Biochemist: Which surface of the target does this binder cover? The target is a toxin from Alphaproteobacteria, and the design is a 74-residue minibinder.

Target: MPAEERYSLRLTPQAEDDMEEIWLHGVAEWSPEQADRYIDGITAVFDLLCAMPGIARERPEFNPPVRIHPSGAHLIIYRTIGVRLDVLRVLGGRQNWPILLEVLE

Starting binder: MKLSIYRFRRIRHVVFEADGNLFIFEKPPGTDFEDDEESAEFFVSEFAEAAGLSESEFREAREELLALLERKSR

Folding the sequences together gives this model.
Amino acid sequence: MPAEERYSLRLTPQAEDDMEEIWLHGVAEWSPEQADRYIDGITAVFDLLCAMPGIARERPEFNPPVRIHPSGAHLIIYRTIGVRLDVLRVLGGRQNWPILLEVLE
Amino acid sequence: MKLSIYRFRRIRHVVFEADGNLFIFEKPPGTDFEDDEESAEFFVSEFAEAAGLSESEFREAREELLALLERKSR
Repeated sequence: MPAEERYSLRLTPQAEDDMEEIWLHGVAEWSPEQADRYIDGITAVFDLLCAMPGIARERPEFNPPVRIHPSGAHLIIYRTIGVRLDVLRVLGGRQNWPILLEVLE
Repeated sequence: MKLSIYRFRRIRHVVFEADGNLFIFEKPPGTDFEDDEESAEFFVSEFAEAAGLSESEFREAREELLALLERKSR
């Protein structure tokens, strides 16, 4: 069987900050162990997206265009560049994420 | 002391769990630690002051945090 090629994963600095904020919130609300498990869940979805980057449609209403996929209570905002998958943000579903995406860099 | 230390990939925050209590510390704004020993000194000193660590507890916390910081990311 032909081997599937996975995209390489990159988190932007803003996405890294988002992940740390999620972790800190989990530590405060639950426990360090629960926070780690929640982060592991998001990371597993990153692996899924790297294997199937087109699972979410591209949304041209944003600049640059992005794809959006959920994980738990959060939304993963990403795009592809060649065979690289860039996670731009990881935002709470209740955040005003359309406005937050206007300042992507 | 029963000590556990947690950090996220980028060491902006360190969490110490000691005897069922959590202590959370953040790098000061604009701080750029040059190496792991400088980072460990900052965080363990903050923890020691907050938790009232003995000298032996300080050394234990420092050694454990240094080991955590030196682990390679994959």

Structural biologist: A largely helical face, where the target's Met19, Trp23, Leu24 and Pro32 lie beside the acidic Glu16, Asp17 and Glu20. The binder meets it mainly with its first two strands and the loop between them. All structures and outcomes here are predicted, not measured.

Biochemist: In that loop, Phe8 rests against the target's Met19, Glu20, Trp23 and Ile39, while Arg9 grazes its Leu11 and Thr43. How does F8S+R9Y alter recognition?

Structural biologist: Predicted recognition improves, and this becomes the working design. Ser8 hydrogen-bonds to the target's Glu20 and touches Trp23, while Tyr9 lies against its Leu11, Met19 and Thr43. The ring may be better placed at position 9, but neither change can be credited alone.

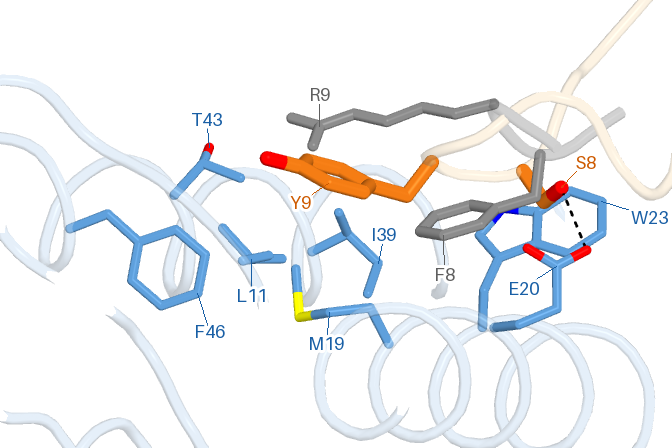
F8S+R9Y, with old side chains gray, new ones orange, and target residues including Leu11, Met19, Glu20 and Trp23 blue. In every panel, a dashed line is a polar contact in that particular model; the text goes by what most predictions agree on, which may be fewer bonds.

Biochemist: Arg7, on the binder's first strand, only brushes the target's Trp23 and Asp36. Does R7N leave affinity intact?

Structural biologist: No, predicted affinity drops sharply, and no reliable binding arrangement emerges. Such faint contacts don't explain so large a loss.

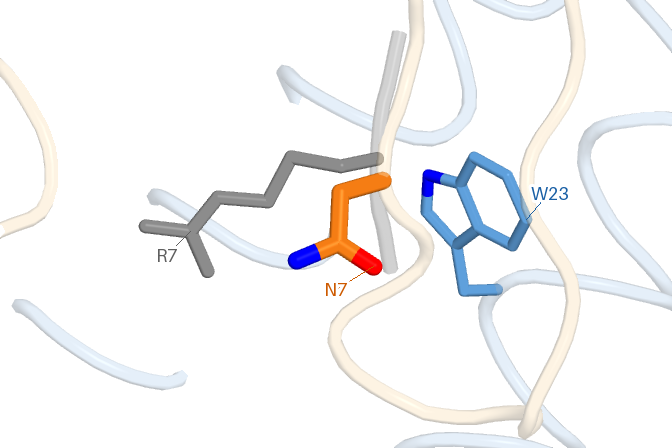
R7N overlaid on the earlier pose, beside target Trp23.

Biochemist: The binder's loop residue Arg12 forms a salt bridge with the target's Asp17 and leans on Glu20. Might R12Y bind more poorly?

Structural biologist: Yes, poorer binding is expected. Tyr12 stays against the target's Glu20 and makes a backbone hydrogen bond with it, but a neutral ring cannot replace the charge pair, which may be the cost.

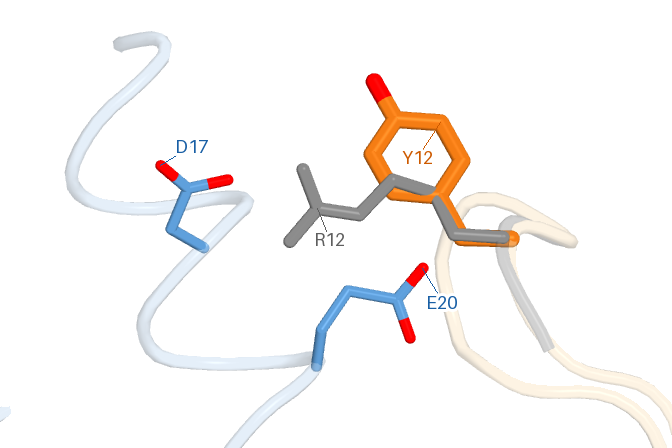
R12Y with target Asp17 and Glu20.

Biochemist: The binder's Ser8 hydrogen-bonds to the target's Glu20 and touches Trp23. Would S8I make the binder better?

Structural biologist: Probably not; it looks far worse, with no dependable placement on the target. Isoleucine lacks the hydroxyl, and its branched side chain may crowd the loop.

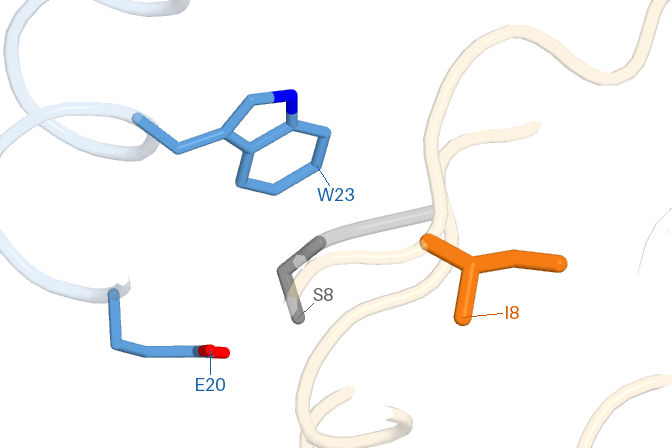
S8I overlaid on the earlier pose, with target Glu20 and Trp23.

Biochemist: Val15, on the binder's second strand, sits against the target's Trp23. What does V15A do to recognition?

Structural biologist: It improves in the prediction, so V15A joins the working design. Ala15 still meets the target's Trp23, and the binder's Tyr9 gains contact with target Ile39, although binder His13 and Leu22 stop packing against target Glu20 and Pro32, respectively. Perhaps the smaller side chain lets the strand settle more comfortably.

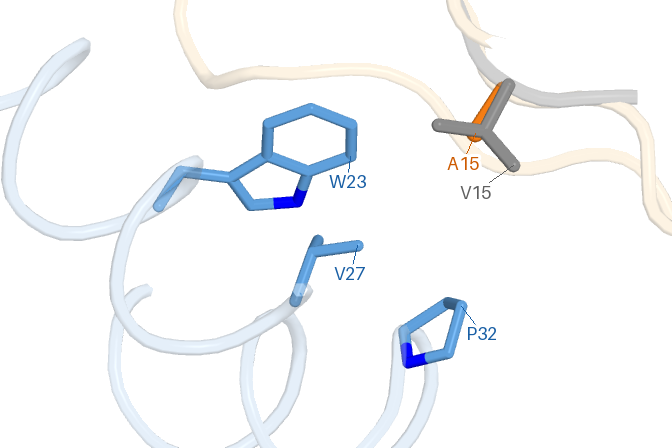
V15A with target Trp23, Val27 and Pro32.

Biochemist: S8N+I24V replaces the serine bonded to the target's Glu20, plus a third-strand isoleucine that skims its Leu24 and Val27. Does affinity hold?

Structural biologist: No, computed affinity falls steeply, and the binder's position becomes uncertain. Asparagine can hydrogen-bond, but may have the wrong reach here. This step doesn't separate the two changes.

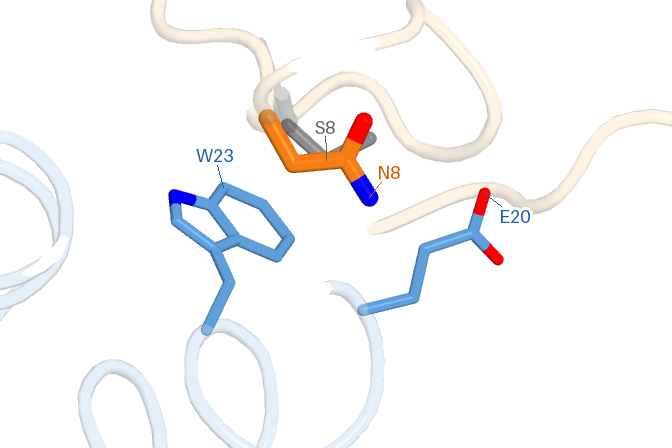
S8N with target Glu20 and Trp23.

Biochemist: R7G+S8A removes the arginine near the target's Trp23 and Asp36, and the hydroxyl beside its Glu20. Should we expect poorer binding?

Structural biologist: Yes, much poorer binding is expected. The binder shifts: Gly7 makes only glancing contacts, and Ala8 forms a backbone hydrogen bond with target Asp36. The binder's Tyr6 leaves target Pro32 and Glu33, while its Tyr9 trades target Thr43 for Glu20 and Trp23. Added flexibility and the missing hydroxyl could both contribute.

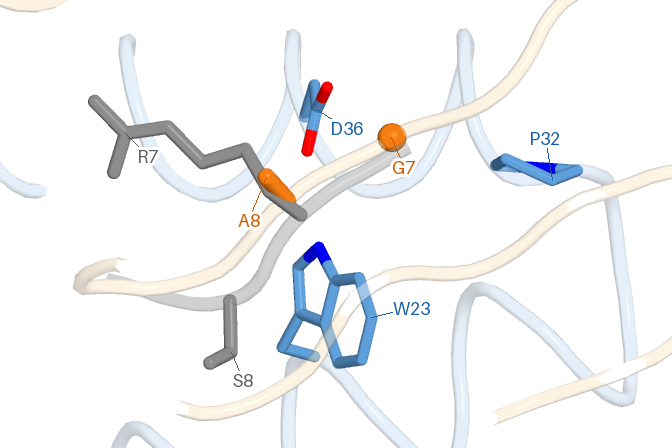
R7G+S8A, with the old binder overlaid on the new pose, near target Trp23, Pro32 and Asp36.

Biochemist: Would S8V, at the serine touching the target's Glu20 and Trp23, improve the binder?

Structural biologist: Probably not; it looks much worse and yields no convincing complex. Valine, like isoleucine, branches near the backbone and offers the glutamate no side-chain hydrogen bond, so it may share the same problem.

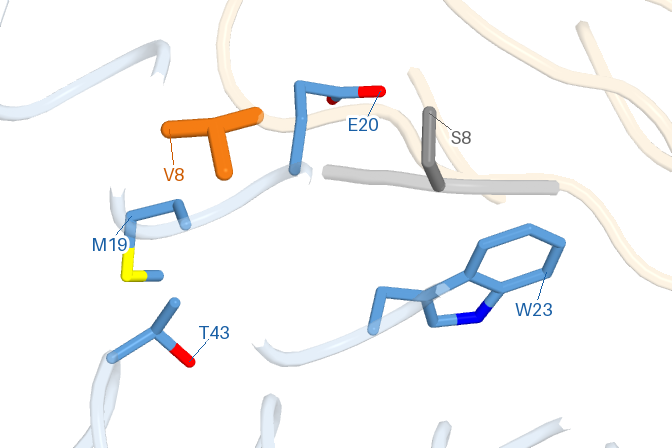
S8V overlaid on the earlier pose, with target Met19, Glu20, Trp23 and Thr43.

Biochemist: The binder's loop residue Arg10 lies against the target's Glu16, forms a salt bridge with it, and has a backbone hydrogen bond with Glu20, the serine's partner. How does S8V+R10Y affect recognition?

Structural biologist: Predicted recognition worsens greatly, leaving no trustworthy contacts to read. Tyrosine gives up the charge, but S8V is already very damaging alone, so the share due to R10Y is unclear.

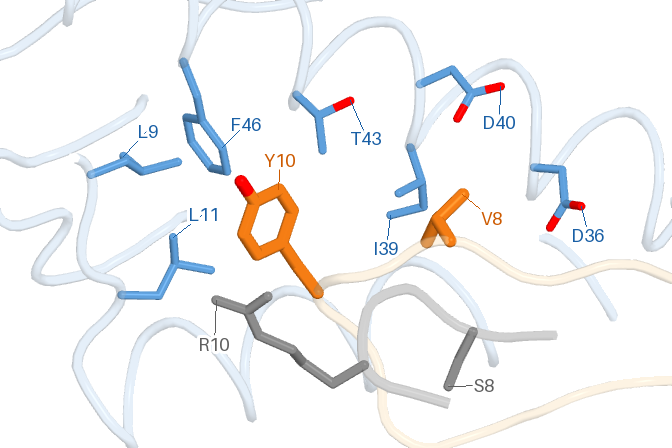
S8V+R10Y with target residues including Leu11, Asp36, Ile39 and Asp40.

Biochemist: Tyr6, on the binder's first strand, covers the target's Pro32 and Glu33, while Ser8 engages its Glu20. Does Y6N+S8R preserve affinity?

Structural biologist: No, modelled affinity drops a long way, and no clear docking emerges. Losing the ring against proline could hurt, as could fitting a long arginine into the serine's place, despite its complementary charge.

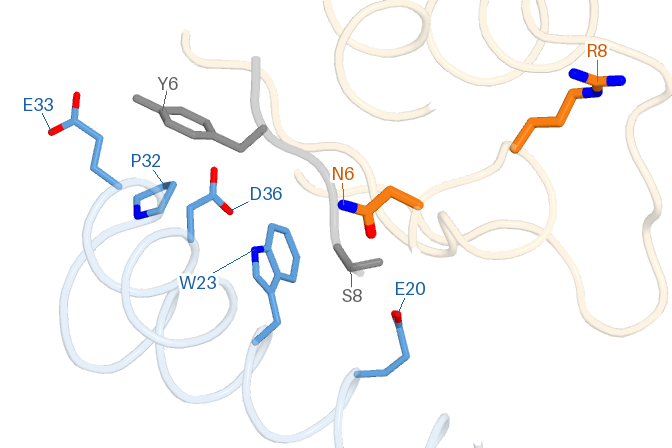
Y6N+S8R overlaid on the earlier pose, with target Glu20, Trp23, Pro32 and Glu33.

Biochemist: The binder's Tyr9 now contacts the target's Leu11, Met19, Ile39 and Thr43. Might S8K+Y9I, which also replaces the serine at target Glu20, bind more weakly?

Structural biologist: Yes, far weaker binding is predicted, without a well-defined complex. Lysine may be too long, and isoleucine may cover less of the nonpolar patch than a ring does; either could be responsible.

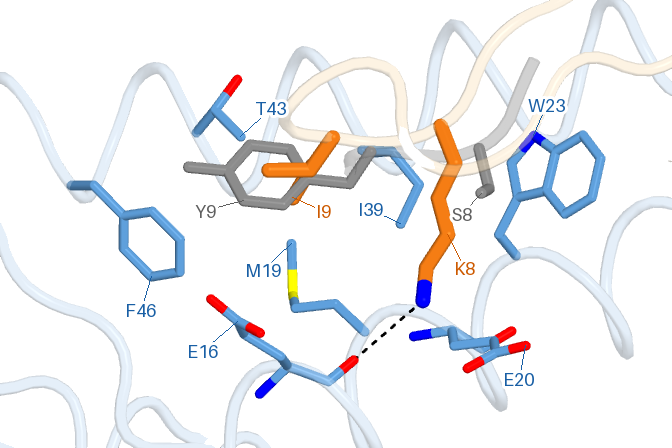
S8K+Y9I with target residues including Met19, Glu20, Trp23 and Ile39.

Biochemist: Would R12E, at the arginine that pairs with the target's Asp17 and touches Glu20, give a better binder?

Structural biologist: Probably not; it looks worse. Glu12 still touches target Glu20, and the binder's Arg10 takes over the bridge to target Asp17, while its Tyr9 loses target Ile39. A negative charge plausibly sits badly among these acids.

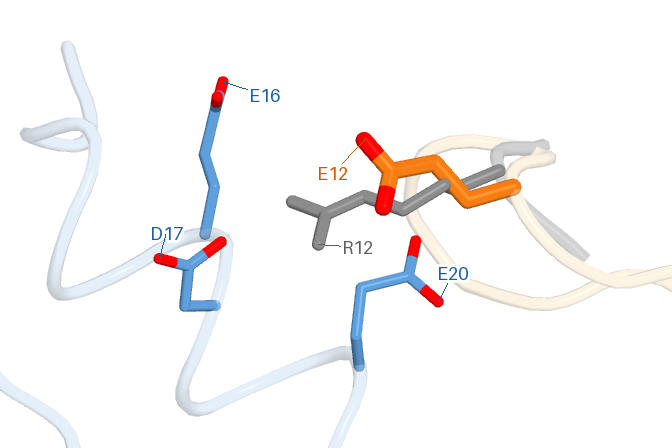
R12E with target Glu16, Asp17 and Glu20.

Biochemist: How does Y9A, at the ring lying on the target's Leu11, Met19, Ile39 and Thr43, alter recognition?

Structural biologist: Recognition is predicted to worsen. Ala9 merely grazes target Glu20. The binder's Arg10 also loses its backbone hydrogen bond with that glutamate, and its Ala15 comes off target Trp23. The ring apparently both covers the patch and helps seat its neighbours.

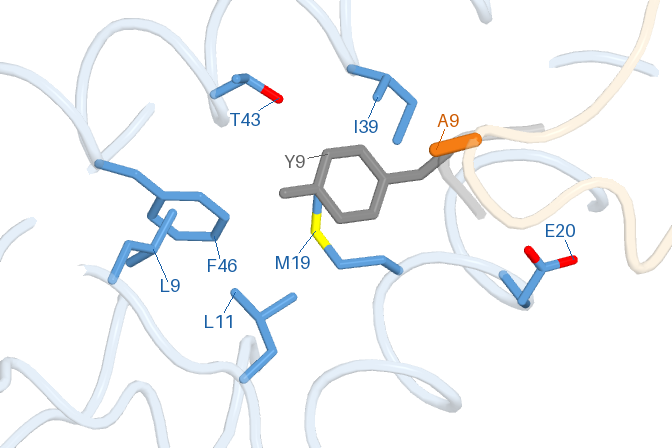
Y9A with target residues including Leu11, Met19, Ile39 and Thr43.

Biochemist: The binder's Ile24 scarcely reaches the target's Leu24 and Val27, and its loop residue Lys27 makes no lasting contact. Is affinity intact after I24V+K27E?

Structural biologist: No, predicted affinity drops. Val24 skims target Trp23 and Leu24, Glu27 finds no steady partner, and the binder's Tyr9 gains a backbone hydrogen bond with target Glu20. These contacts don't explain the loss, though longer-range repulsion from the acidic surface might.

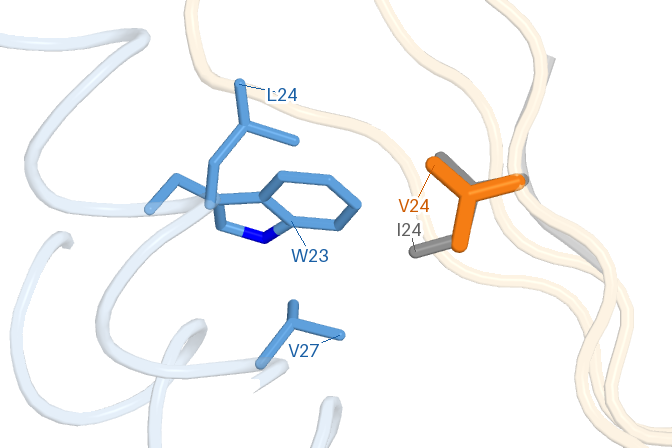
I24V with target Trp23, Leu24 and Val27.

Biochemist: S8V+Y9R replaces the serine at the target's Glu20 and the tyrosine on its patch around Met19. Might that bind more poorly?

Structural biologist: Yes, it is expected to bind far more poorly, and no credible arrangement appears. S8V could account for that alone, so this step says little about arginine.

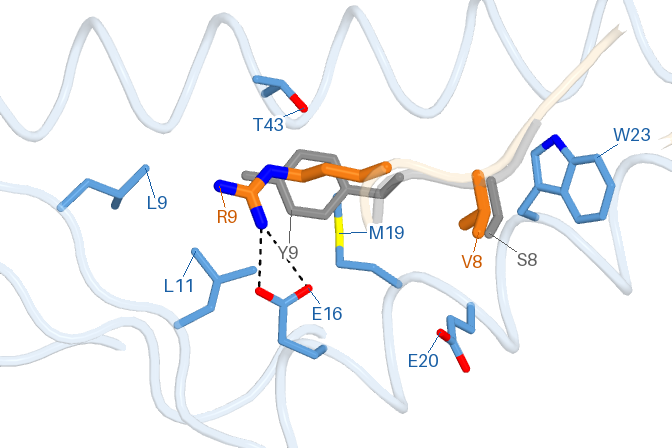
S8V+Y9R with target residues including Leu11, Met19, Glu20 and Trp23.

Biochemist: His13, on the binder's second strand, hydrogen-bonds to the target's Glu20 and rests on its Trp23 and Leu24. Would H13W make the binder better?

Structural biologist: Probably, yes, and it enters the working design. Trp13 keeps both packing partners but gives up the hydrogen bond. The binder's Tyr9 and Arg12 gain backbone hydrogen bonds with target Glu20, while losing target Ile39 and the Asp17 salt bridge, respectively. The larger ring may cover the nonpolar surface better and reseat the loop.

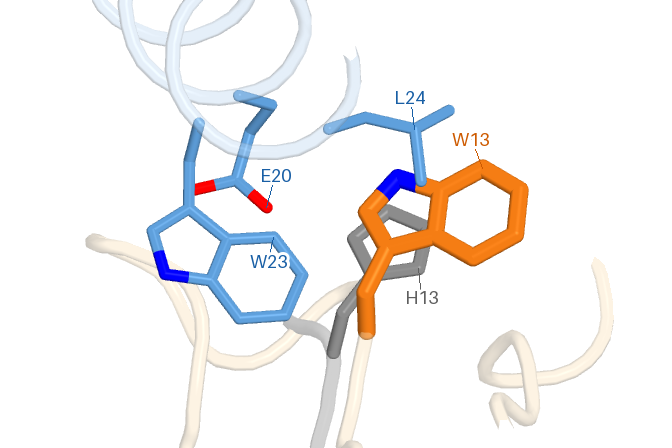
H13W with target Glu20, Trp23 and Leu24.

Biochemist: Which design comes out best overall?

Structural biologist: The one carrying F8S+R9Y+H13W+V15A. It is predicted to bind far better than the start, with a confidently modelled interface.

Its sequence: MKLSIYRSYRIRWVAFEADGNLFIFEKPPGTDFEDDEESAEFFVSEFAEAAGLSESEFREAREELLALLERKSR

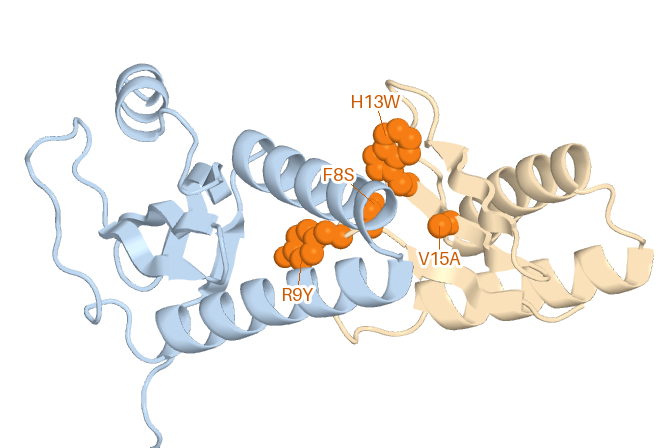
The whole final complex, with the target pale blue, the binder pale orange, and side chains that differ from the start as orange spheres.

Biochemist: So what does this target want from a binder?

Structural biologist: The predictions favor a loop that surrounds the target's Glu20 with hydrogen bonds, through binder Ser8 and backbone bonds involving Tyr9, Arg10 and Arg12. On either side they favor aromatic rings: Tyr9 on the target's Leu11, Met19 and Thr43, and Trp13 on its Trp23 and Leu24. At binder position 15, small alanine does better than valine.

The binder's Tyr6 also covers target Pro32, its Arg10 pairs with target Glu16, and its Arg74 with target Asp36 and Asp40, though no step isolates their value. Arginine is preferred to asparagine at binder position 7, where the final complex shows a backbone hydrogen bond with target Trp23. It also beats tyrosine and glutamate at position 12, although that salt bridge is absent from the final complex.

The predictions argue against adding negative charge near the target's acids, stripping the ring from binder position 9, or replacing Arg7 or Ser8. The starting design accommodates Phe8 beside Arg9, but once Ser8 and Tyr9 are in place, every variant tried without that small, polar serine fares far worse.